Researcher: Let's open on the starting design, an antibody Fv, and how it sits on its target, the KTSC domain-containing protein from Spirochaetia. Here are the sequences.

Target: MEMISFDSKAIKAAGYDEATRIMKITFKEGKTFTFCNVPPAIYHGLRDAVSKGGYYHDHIKGRYHC

Starting design: VH: QVQLVQSGSEVKKPGASVKVSCKASGYNFRKHPSSWVRQAPGQGLEWMGWILAAVDDIKYGNNLQGRVTVTTDTSTATAYMEVRSLTSDDTAVYYCARFSVNDGGPNQAVWGQGTLVTVSS VL: DVVMTQSPLSLPVTLGQPASISCRSSQSDDDDYMYILLNWFQQRPGQSPRRLIYKDSNRDSGVPDRFSGSGSGTTFTLKISRVEAEDVGIYYCMQDDQQPYTFGQGTKVEIK

Predicted starting complex, target first:
Amino acid sequence: MEMISFDSKAIKAAGYDEATRIMKITFKEGKTFTFCNVPPAIYHGLRDAVSKGGYYHDHIKGRYHC
Amino acid sequence: QVQLVQSGSEVKKPGASVKVSCKASGYNFRKHPSSWVRQAPGQGLEWMGWILAAVDDIKYGNNLQGRVTVTTDTSTATAYMEVRSLTSDDTAVYYCARFSVNDGGPNQAVWGQGTLVTVSS
Amino acid sequence: DVVMTQSPLSLPVTLGQPASISCRSSQSDDDDYMYILLNWFQQRPGQSPRRLIYKDSNRDSGVPDRFSGSGSGTTFTLKISRVEAEDVGIYYCMQDDQQPYTFGQGTKVEIK
């Protein structure tokens, strides 16, 4: 999975596989978590958000466990 | 029907390795993590790790990370777990499991039947 | 690692009466971006474990509605509204929002 780096204090990088709908997010501490069954619109929203941390909290946190 | 079928029981000597197989059927094997959990006799459950083949995501539990390797063969929908440098403390039933929630079917975790590994001199 | 602490460890119950099991998580440095989502598992004697509850309060398919989960943050509860004989076994909580995943130590439920 290709990871895209972000200029964000909270989230360093994310990647998304459209075919499987699996997303990875690397947080500021360097840990990477995997999210499953993620609609493409959710990933695109994270990628394009002004506040990556805010978007994560509002739309992703607790919703897409594998 | 979603099913996980594990390899048979094994008896090993201290210092040996064991590799347990877990054949999946009834779902998209690559898209769901395969988790490994063990249970020593009379003890609780211990999560050992997982592998998600679609994105090569491998995670391990803290106590066994150096001695455990998880792999898959996606062509046969089979997950494998190997424990090296066995001691008597590794005597346990080893389970594979799929914990992930289905996108369009019933939300249900599935466990293998368990594989007893006995380590004795 | 997140440590999951169950209470009680042994729970004698009376048929037809309610029962409750508690699970508490330790705190983590990553809590600002992750929070605990709790699963509950039942293991009947001689059987593989079975998931009852995922994401704190959602029942797995085929799980009777006498089982309910609640809680958030660091404290979670599994309730059985009316205990039946088939509910004998060991119950485990597991957190899955902090990798690696970790189990509680288990609660043995017995009919007294």

Numbering runs sequentially along each chain. The prefixes H: and L: mark the binder's chains; a residue without a prefix belongs to the target. Where does the binder touch?

Modeller: Everything we discuss, poses and binding outcomes alike, is computed; nothing has been measured. In the model, the heavy chain lies mostly along target strands through CDR-H2: H:L52 and H:V55 pack on I22, H:V55 and H:D57 on K24, and H:D57 also hydrogen-bonds to T34. H:W50 covers C66, while H:K31 and H:A54 rest on T20. The light chain takes the other side. Its CDR-L1 is central: L:Y33 packs on F27 and K28, L:M34 on F33, L:Y35 on K61 and G62, and L:L37 on H65. From CDR-L3, L:Q99 also packs on F33. The backbones of L:D32, L:Y33 and L:D96 hydrogen-bond to K61, Y56 and H65.

Researcher: Step 1 pairs P to A at position H:33, in CDR-H1, with D to Q at position L:97, in CDR-L3. What happens?

Modeller: The pair underperforms the parent in silico, so the starting design stays the parent. H:P33 has only a slight contact with C66, and L:D97 only slight ones with F33 and H65. The model gives no reliable placement for either replacement, so the contacts don't explain the result.

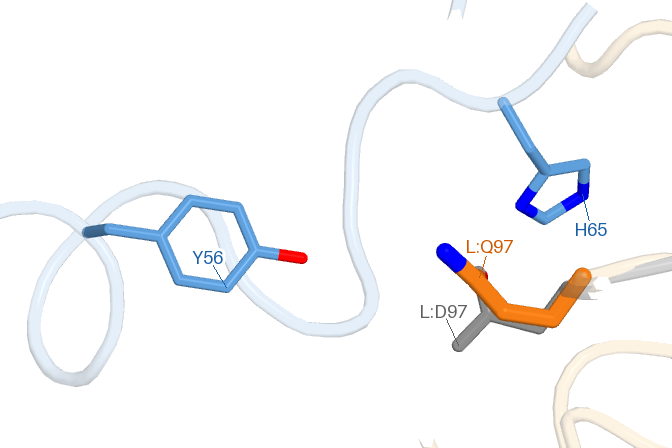
L:D97Q near target residues Y56 and H65, with the old side chain in gray, the new one in orange and the target in blue. Here and below, any dashes link polar atoms that lie close in one sampled model; the discussion ignores those that don't recur across predictions.

Researcher: Step 2 has W to N at position H:50 and L to T at position L:37. Both old residues pack on the target, so what follows?

Modeller: In silico, this double mutation underperforms, and the parent is unchanged. H:W50 covers C66 and L:L37 packs on H65. Both mutations trade a large or greasy side chain for a smaller polar one, which probably costs hydrophobic contact. That is only an inference, since the new side chains aren't reliably placed.

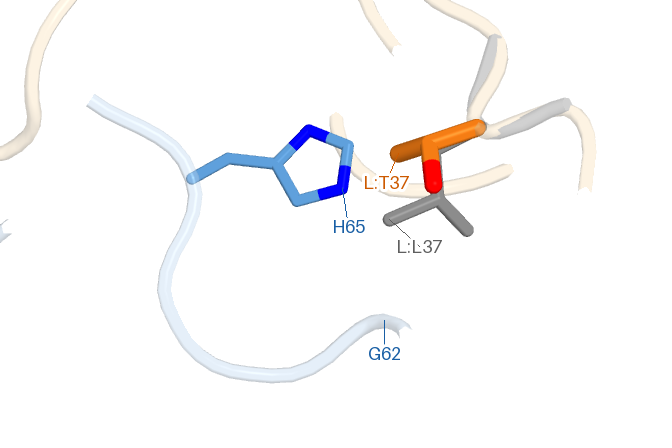
L:L37T laid onto the earlier design's pose, near target residues G62 and H65.

Researcher: Step 3 returns to L:37 with L to M, alongside S to V at position H:100 in CDR-H3. Does staying hydrophobic matter?

Modeller: It isn't enough here: the variant underperforms in silico and is set aside. L:L37 packs on H65 in the parent, and H:S100 only grazes C66. Again the new contacts can't be read with any trust, so there is no telling which mutation does the harm.

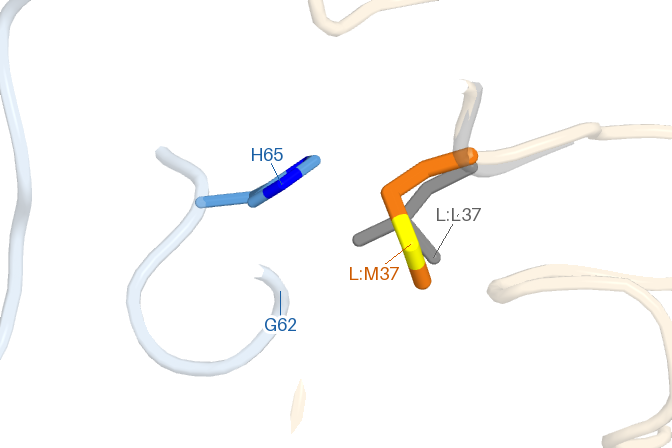
L:L37M near target residues G62 and H65.

Researcher: Step 4 stays in CDR-L1, with Y to S at position L:35 and L to V at position L:37. How does that compare?

Modeller: It performs on a par with the parent in silico, and the parent is kept. L:Y35 packs on K61 and G62; L:S35 holds only K61. Meanwhile L:V37 keeps H65 and adds G62, and the backbone of H:V101 gains a hydrogen bond to N37. The small serine gives up some surface, and the other contacts may make up for it.

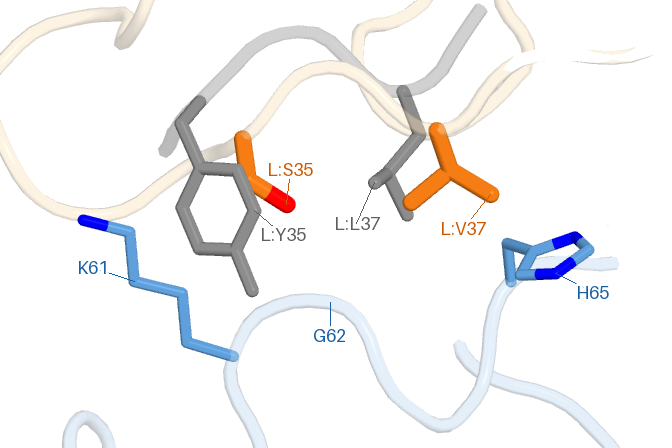
L:Y35S and L:L37V near target residues K61, G62 and H65.

Researcher: Step 5 takes D to E at position H:57, in CDR-H2, and Q to G at position L:98, in CDR-L3. What does the extra length at H:57 do?

Modeller: The pair outperforms the parent in silico and becomes the new parent. H:D57 packs on K24 and hydrogen-bonds to T34; H:E57 keeps the T34 bond and forms a salt bridge with K24. The longer acid plausibly suits that lysine. At L:98, contact is slight before and after. Nearby, L:Y33 now packs on F33, L:D96 trades its backbone hydrogen bond for packing on H65, and the side chain of L:Y101 hydrogen-bonds to the backbone of C66. The two mutations come together, so neither earns sole credit.

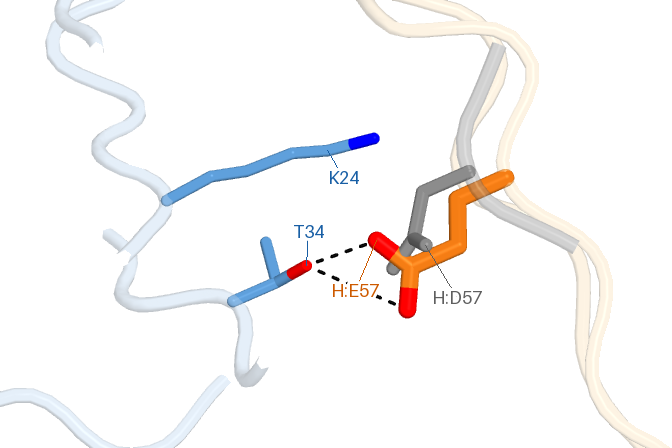
H:D57E near target residues K24 and T34.

Researcher: Step 6 moves to CDR-H1: N to D at position H:28 and K to I at position H:31. Is a charge worth keeping beside T20?

Modeller: Without it, the design outperforms the parent in silico, so both mutations carry forward. H:K31 and H:I31 both pack on T20, and position 28 has no steady target contact either way. Isoleucine may suit this uncharged spot better than lysine, but the contacts barely show why. The only gain is a backbone-to-backbone hydrogen bond between H:D103 and R63.

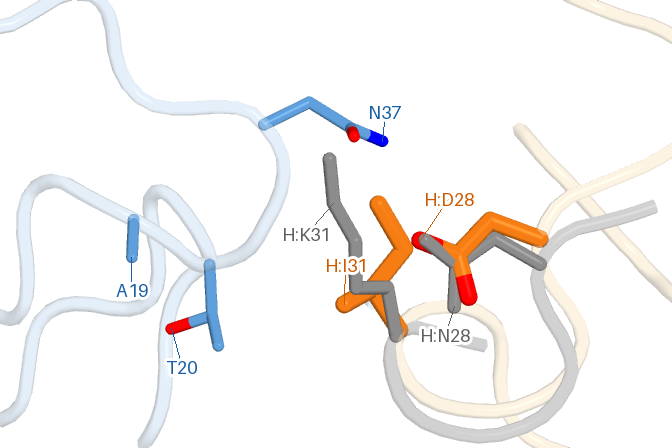
H:K31I and H:N28D near target residues A19, T20 and N37.

Researcher: Step 7 tries E to V at position H:57 with M to Y at position L:34. Can hydrophobic bulk replace the acid?

Modeller: Not in this pair, which underperforms in silico and leaves the parent in place. H:E57 has its salt bridge with K24 and hydrogen bond to T34; H:V57 only skims both residues. Valine has no charge to offer the lysine, a likely part of the loss. L:M34 packs on F33, F35 and H65, whereas L:Y34 keeps only F33. The backbone bond from L:D32 to K61 also disappears.

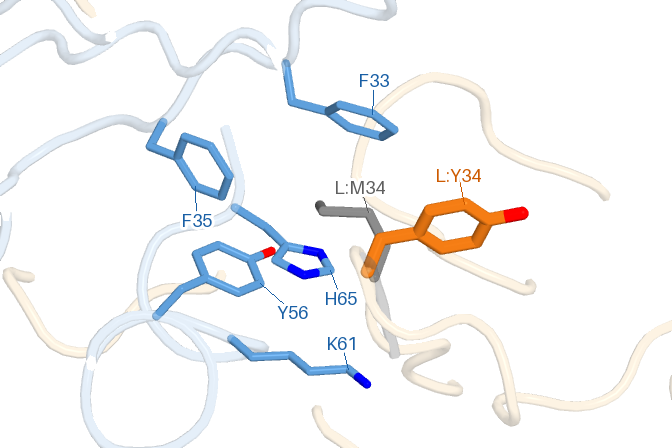
L:M34Y near target residues F33, F35, Y56, K61 and H65.

Researcher: Step 8 combines I to Y at position H:31 with N to Q at position H:102, in CDR-H3. How does it fare?

Modeller: It underperforms by a wide margin in silico, and the parent stands. H:Y31 still packs on T20. H:N102, though, packs on N37 and Y64 and hydrogen-bonds to N37 and to the backbone of H65, while H:Q102 has no steady contact. H:D103 lets go of R63 too. The longer amide may fit this crowded loop poorly, but the tyrosine could share the blame.

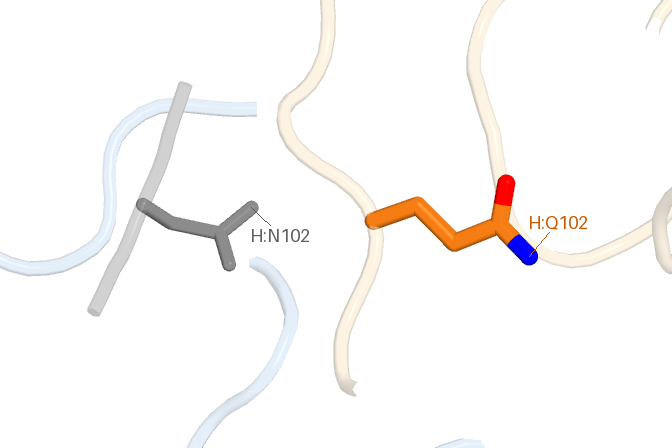
H:N102Q with the old binder laid onto the new pose, where no target residue is close enough to be drawn.

Researcher: Step 9 replaces D with W at position H:103, beside H:102, and Y with E at position L:35. What changes?

Modeller: This combination outperforms the parent in silico and replaces it. H:D103 packs on R63 and Y64 and shares a backbone-to-backbone hydrogen bond with R63; H:W103 packs on C36 and N37 instead. H:N102 loses its contacts with N37 and Y64, so those aren't indispensable once the tryptophan is there. L:E35 covers K61 and G62 just as L:Y35 does. The broad aromatic ring at H:103 may supply the gain, but the mutations aren't separated.

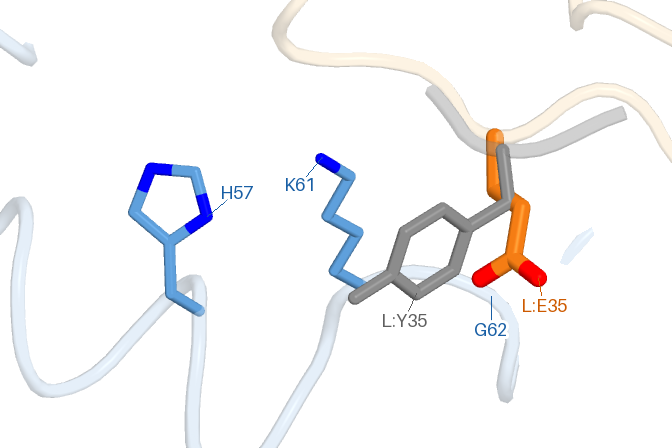
L:Y35E near target residues H57, K61 and G62.

Researcher: Step 10 puts I for M at position L:34 and E for Q at position L:99. Does either shift the balance?

Modeller: Neither does visibly: the variant and the parent come out level in silico, and the parent stays. L:I34 keeps F33 and F35 but loses H65. L:E99 still packs on F33, as L:Q99 does, and adds a salt bridge with the target's K31. The new charge pairing may offset the lost contact.

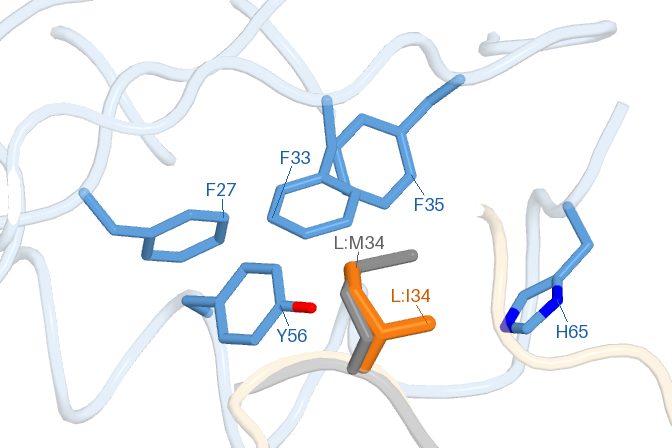
L:M34I near target residues F27, F33, F35, Y56 and H65.

Researcher: Step 11 keeps M to I at position L:34 but joins it to E to K at position L:35. Does reversing the charge beside K61 hurt?

Modeller: Surprisingly little, since the design again runs level with the parent in silico and isn't carried forward. L:K35 packs on K61 and G62, as L:E35 does, and its backbone adds a hydrogen bond to H65. L:I34 again loses H65. Contact from a long side chain may count for more than its charge at L:35.

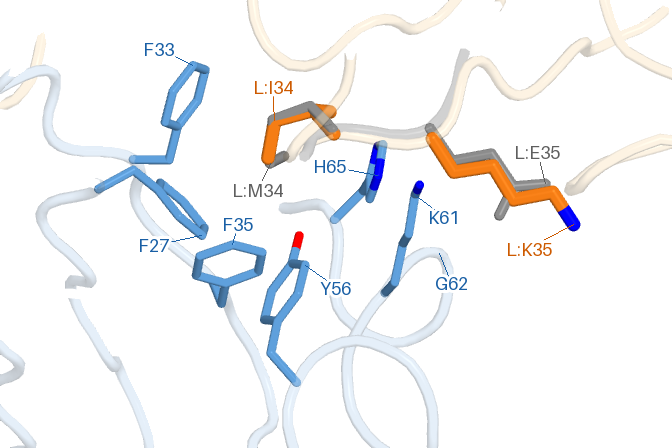
L:M34I and L:E35K near target residues F27, F33, F35, Y56, K61, G62 and H65.

Researcher: Step 12 has E to D at position L:35 and Q to P at position L:99. What does the shorter acid do beside K61?

Modeller: The pair underperforms in silico, leaving the parent as it is, even though L:D35 keeps K61 and G62 and forms a salt bridge with K61. On the other side of the ledger, L:P99 loses the packing that L:Q99 has on F33, and L:Y101 drops its hydrogen bond to the backbone of C66. Those losses plausibly outweigh the new charge pairing.

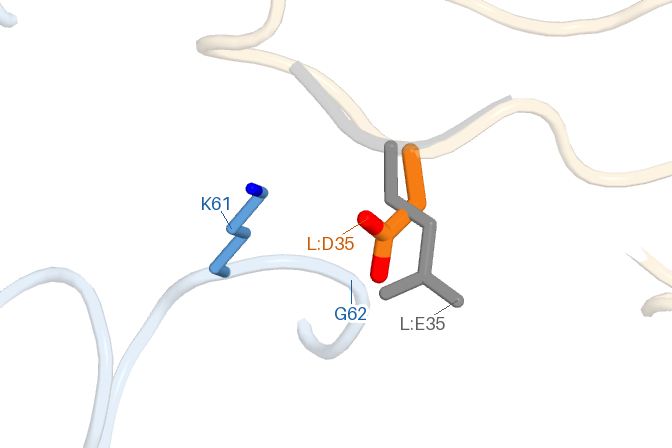
L:E35D near target residues K61 and G62.

Researcher: Step 13 tests I to M at position H:31 and D to P at position L:31, in CDR-L1. Is another hydrophobic residue acceptable against T20?

Modeller: The predictions go strongly against this pair: it underperforms by a large margin in silico, so the parent remains. Yet H:M31 packs on T20 just as H:I31 does. L:D31 has no steady contact, L:P31 grazes K61, and L:D30 even gains packing on F33. The contacts leave the drop unexplained.

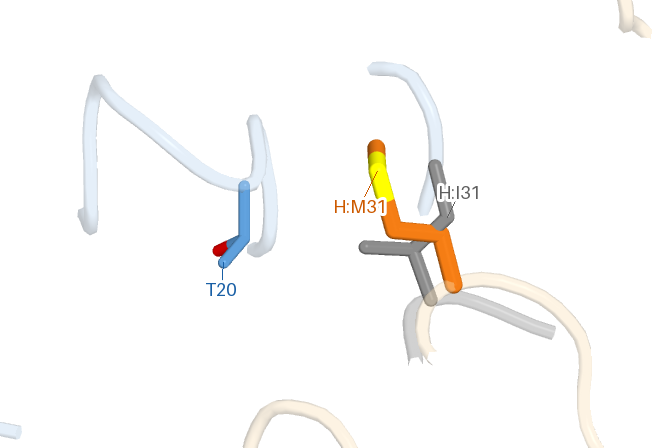
H:I31M near target residue T20.

Researcher: Step 14 changes K to R at position L:55, in CDR-L2, and D to S at position L:96, in CDR-L3. How much rides on them?

Modeller: A great deal, it seems, because the pair underperforms heavily in silico and is dropped. L:D96 hydrogen-bonds to H65 and packs on it; L:S96 only brushes it. Serine is smaller and uncharged, which may weaken this contact. Position L:55 grazes R63 before and after, with G62 added by the arginine. H:W103 shifts from N37 to R63 and Y64, H:N102 gains a bond to N37, and L:Q99 loses F33.

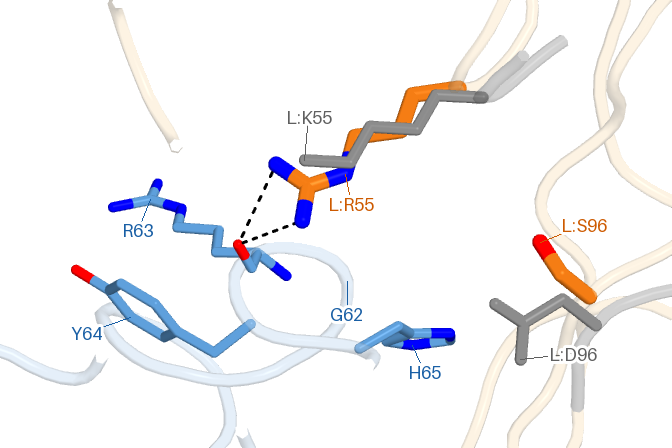
L:K55R and L:D96S near target residues G62, R63, Y64 and H65.

Researcher: Step 15 tries I to V at position H:31 and G to E at position L:98. Could another acid in CDR-L3 help?

Modeller: Not in this setting: the variant falls far short of the parent in silico, and the parent holds. L:G98 touches F33 and H65 only slightly, whereas L:E98 packs on F33 and forms a salt bridge with the target's K31. H:V31 keeps T20. But L:D96 loses its packing on H65, L:Q99 leaves F33, and H:W103 swaps N37 for R63. The bulkier, charged glutamate may disturb its neighbours, outweighing the new bonds.

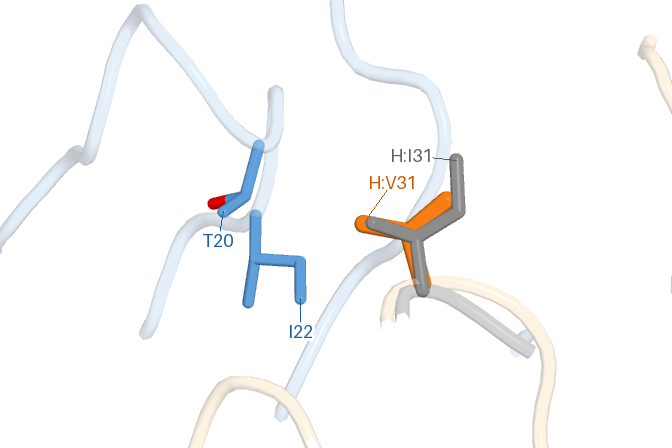
H:I31V near target residues T20 and I22.

Researcher: Step 16 enlarges two positions, with L to F at H:52 and D to W at L:96. Does more aromatic surface pay off?

Modeller: It doesn't, and the variant underperforms by a wide margin in silico; the parent is retained. H:L52 packs on I22, while H:F52 reaches I22, T34, C36 and C66. L:W96 still packs on H65 but lacks the hydrogen bond of L:D96. Elsewhere, H:E57 loses its salt bridge with K24 and L:Y101 its bond to the backbone of C66. Lost polar contacts may outweigh the added surface.

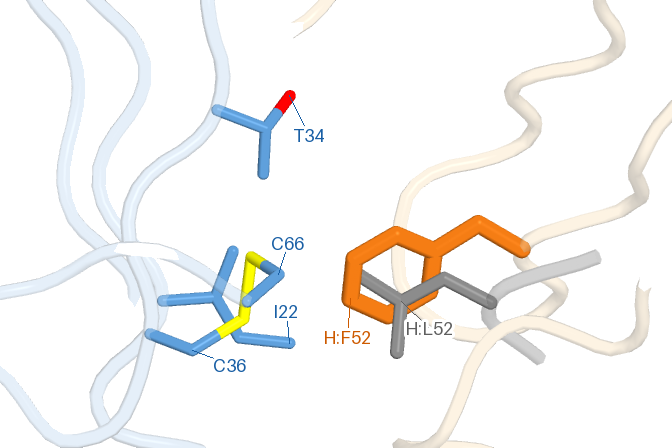
H:L52F near target residues I22, T34, C36 and C66.

Researcher: Step 17 goes the other way at H:52, with L to V, and adds Y to F at position L:33. What comes of it?

Modeller: This one also underperforms in silico, so the parent is kept. H:V52, being smaller, merely grazes I22, where H:L52 packs firmly; that may be part of the cost. L:Y33 packs on F27 and E29, while L:F33 packs on A10, F27, K28 and Y56, and both hold the backbone bond to Y56. H:N102 gains bonds to N37 and H65, but L:Y101 loses its bond to C66.

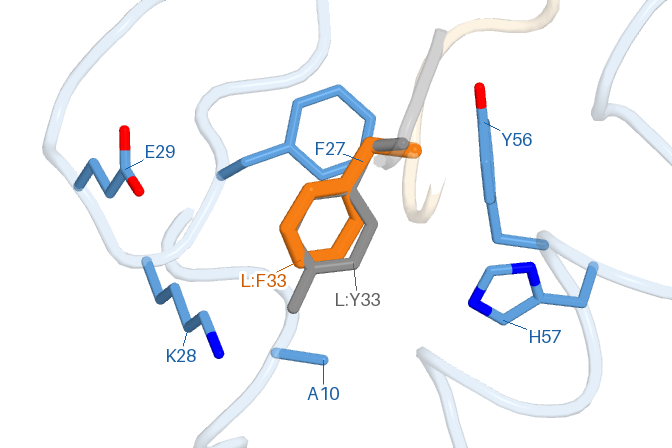
L:Y33F near target residues A10, F27, K28, E29, Y56 and H57.

Researcher: Step 18 sits wholly in CDR-H1, with I to L at position H:31 and P to E at position H:33. What is the result?

Modeller: Another variant that underperforms in silico, with no change of parent. H:L31 packs on T20 like H:I31. H:P33 packs on C66, but H:E33 only grazes it, and a charged side chain is probably a poor partner there. Leucine's share can't be separated.

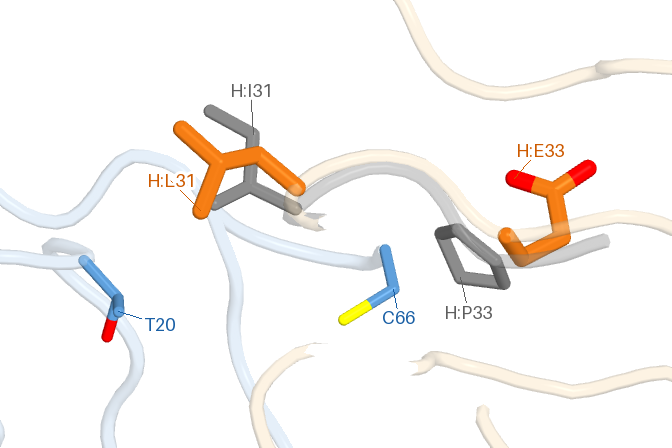
H:I31L and H:P33E near target residues T20 and C66.

Researcher: Which design leads overall, then?

Modeller: The one from step 9, which outperforms the starting design by a large margin in silico. It carries H:N28D, H:K31I, H:D57E, H:D103W, L:Y35E and L:Q98G.

Final design: VH: QVQLVQSGSEVKKPGASVKVSCKASGYDFRIHPSSWVRQAPGQGLEWMGWILAAVDEIKYGNNLQGRVTVTTDTSTATAYMEVRSLTSDDTAVYYCARFSVNWGGPNQAVWGQGTLVTVSS VL: DVVMTQSPLSLPVTLGQPASISCRSSQSDDDDYMEILLNWFQQRPGQSPRRLIYKDSNRDSGVPDRFSGSGSGTTFTLKISRVEAEDVGIYYCMQDDGQPYTFGQGTKVEIK

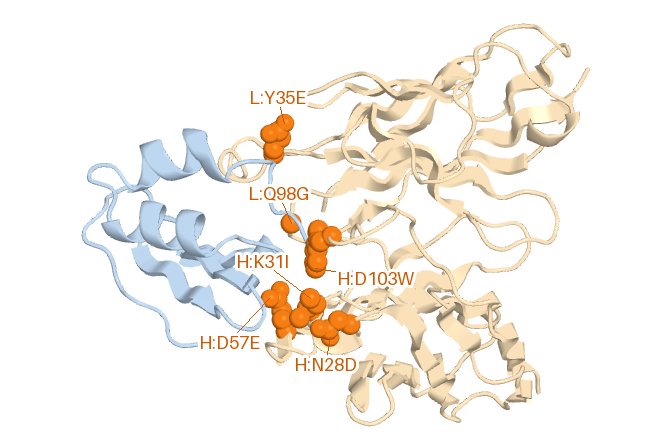
The whole final complex, with the target in pale blue, the binder in pale orange and the side chains that differ from the start as orange spheres.

Researcher: What does this target want from a binder?

Modeller: On the heavy chain, the predictions favor an acid at H:57, ideally glutamate, to meet K24 and T34. They favor keeping H:W50 and H:P33 against C66, and leucine at H:52 against I22, since both a larger and a smaller residue there come with losses. Tryptophan at H:103 looks useful on C36 and N37; in both steps where it leaves N37, the design falls far behind. At H:31, isoleucine beats lysine as part of a pair, while Y, M, V and L all appear in losing pairs despite touching T20, so the reason stays open.

On the light chain, L:D96 deserves protection: serine and tryptophan there both coincide with large losses. L:34 favors a flexible or branched hydrophobic residue, with M and I about equal and Y in a losing pair. L:37 tolerates L or V, while T and M come with losses. L:35 is permissive, as S, E and K all appear in designs that at least match their parents. L:99 accepts Q or E on F33, but proline loses that contact. L:Y33 and L:Y101 are best left alone; the latter's bond to C66 is missing in three losing steps.

What to avoid, on these predictions, is removing the acid at H:57, putting a charge at H:33, adding bulk at L:96 or L:98, or chasing one new salt bridge at the expense of settled neighbours. Most mutations are tested in pairs, so these are leanings to test singly, not rules.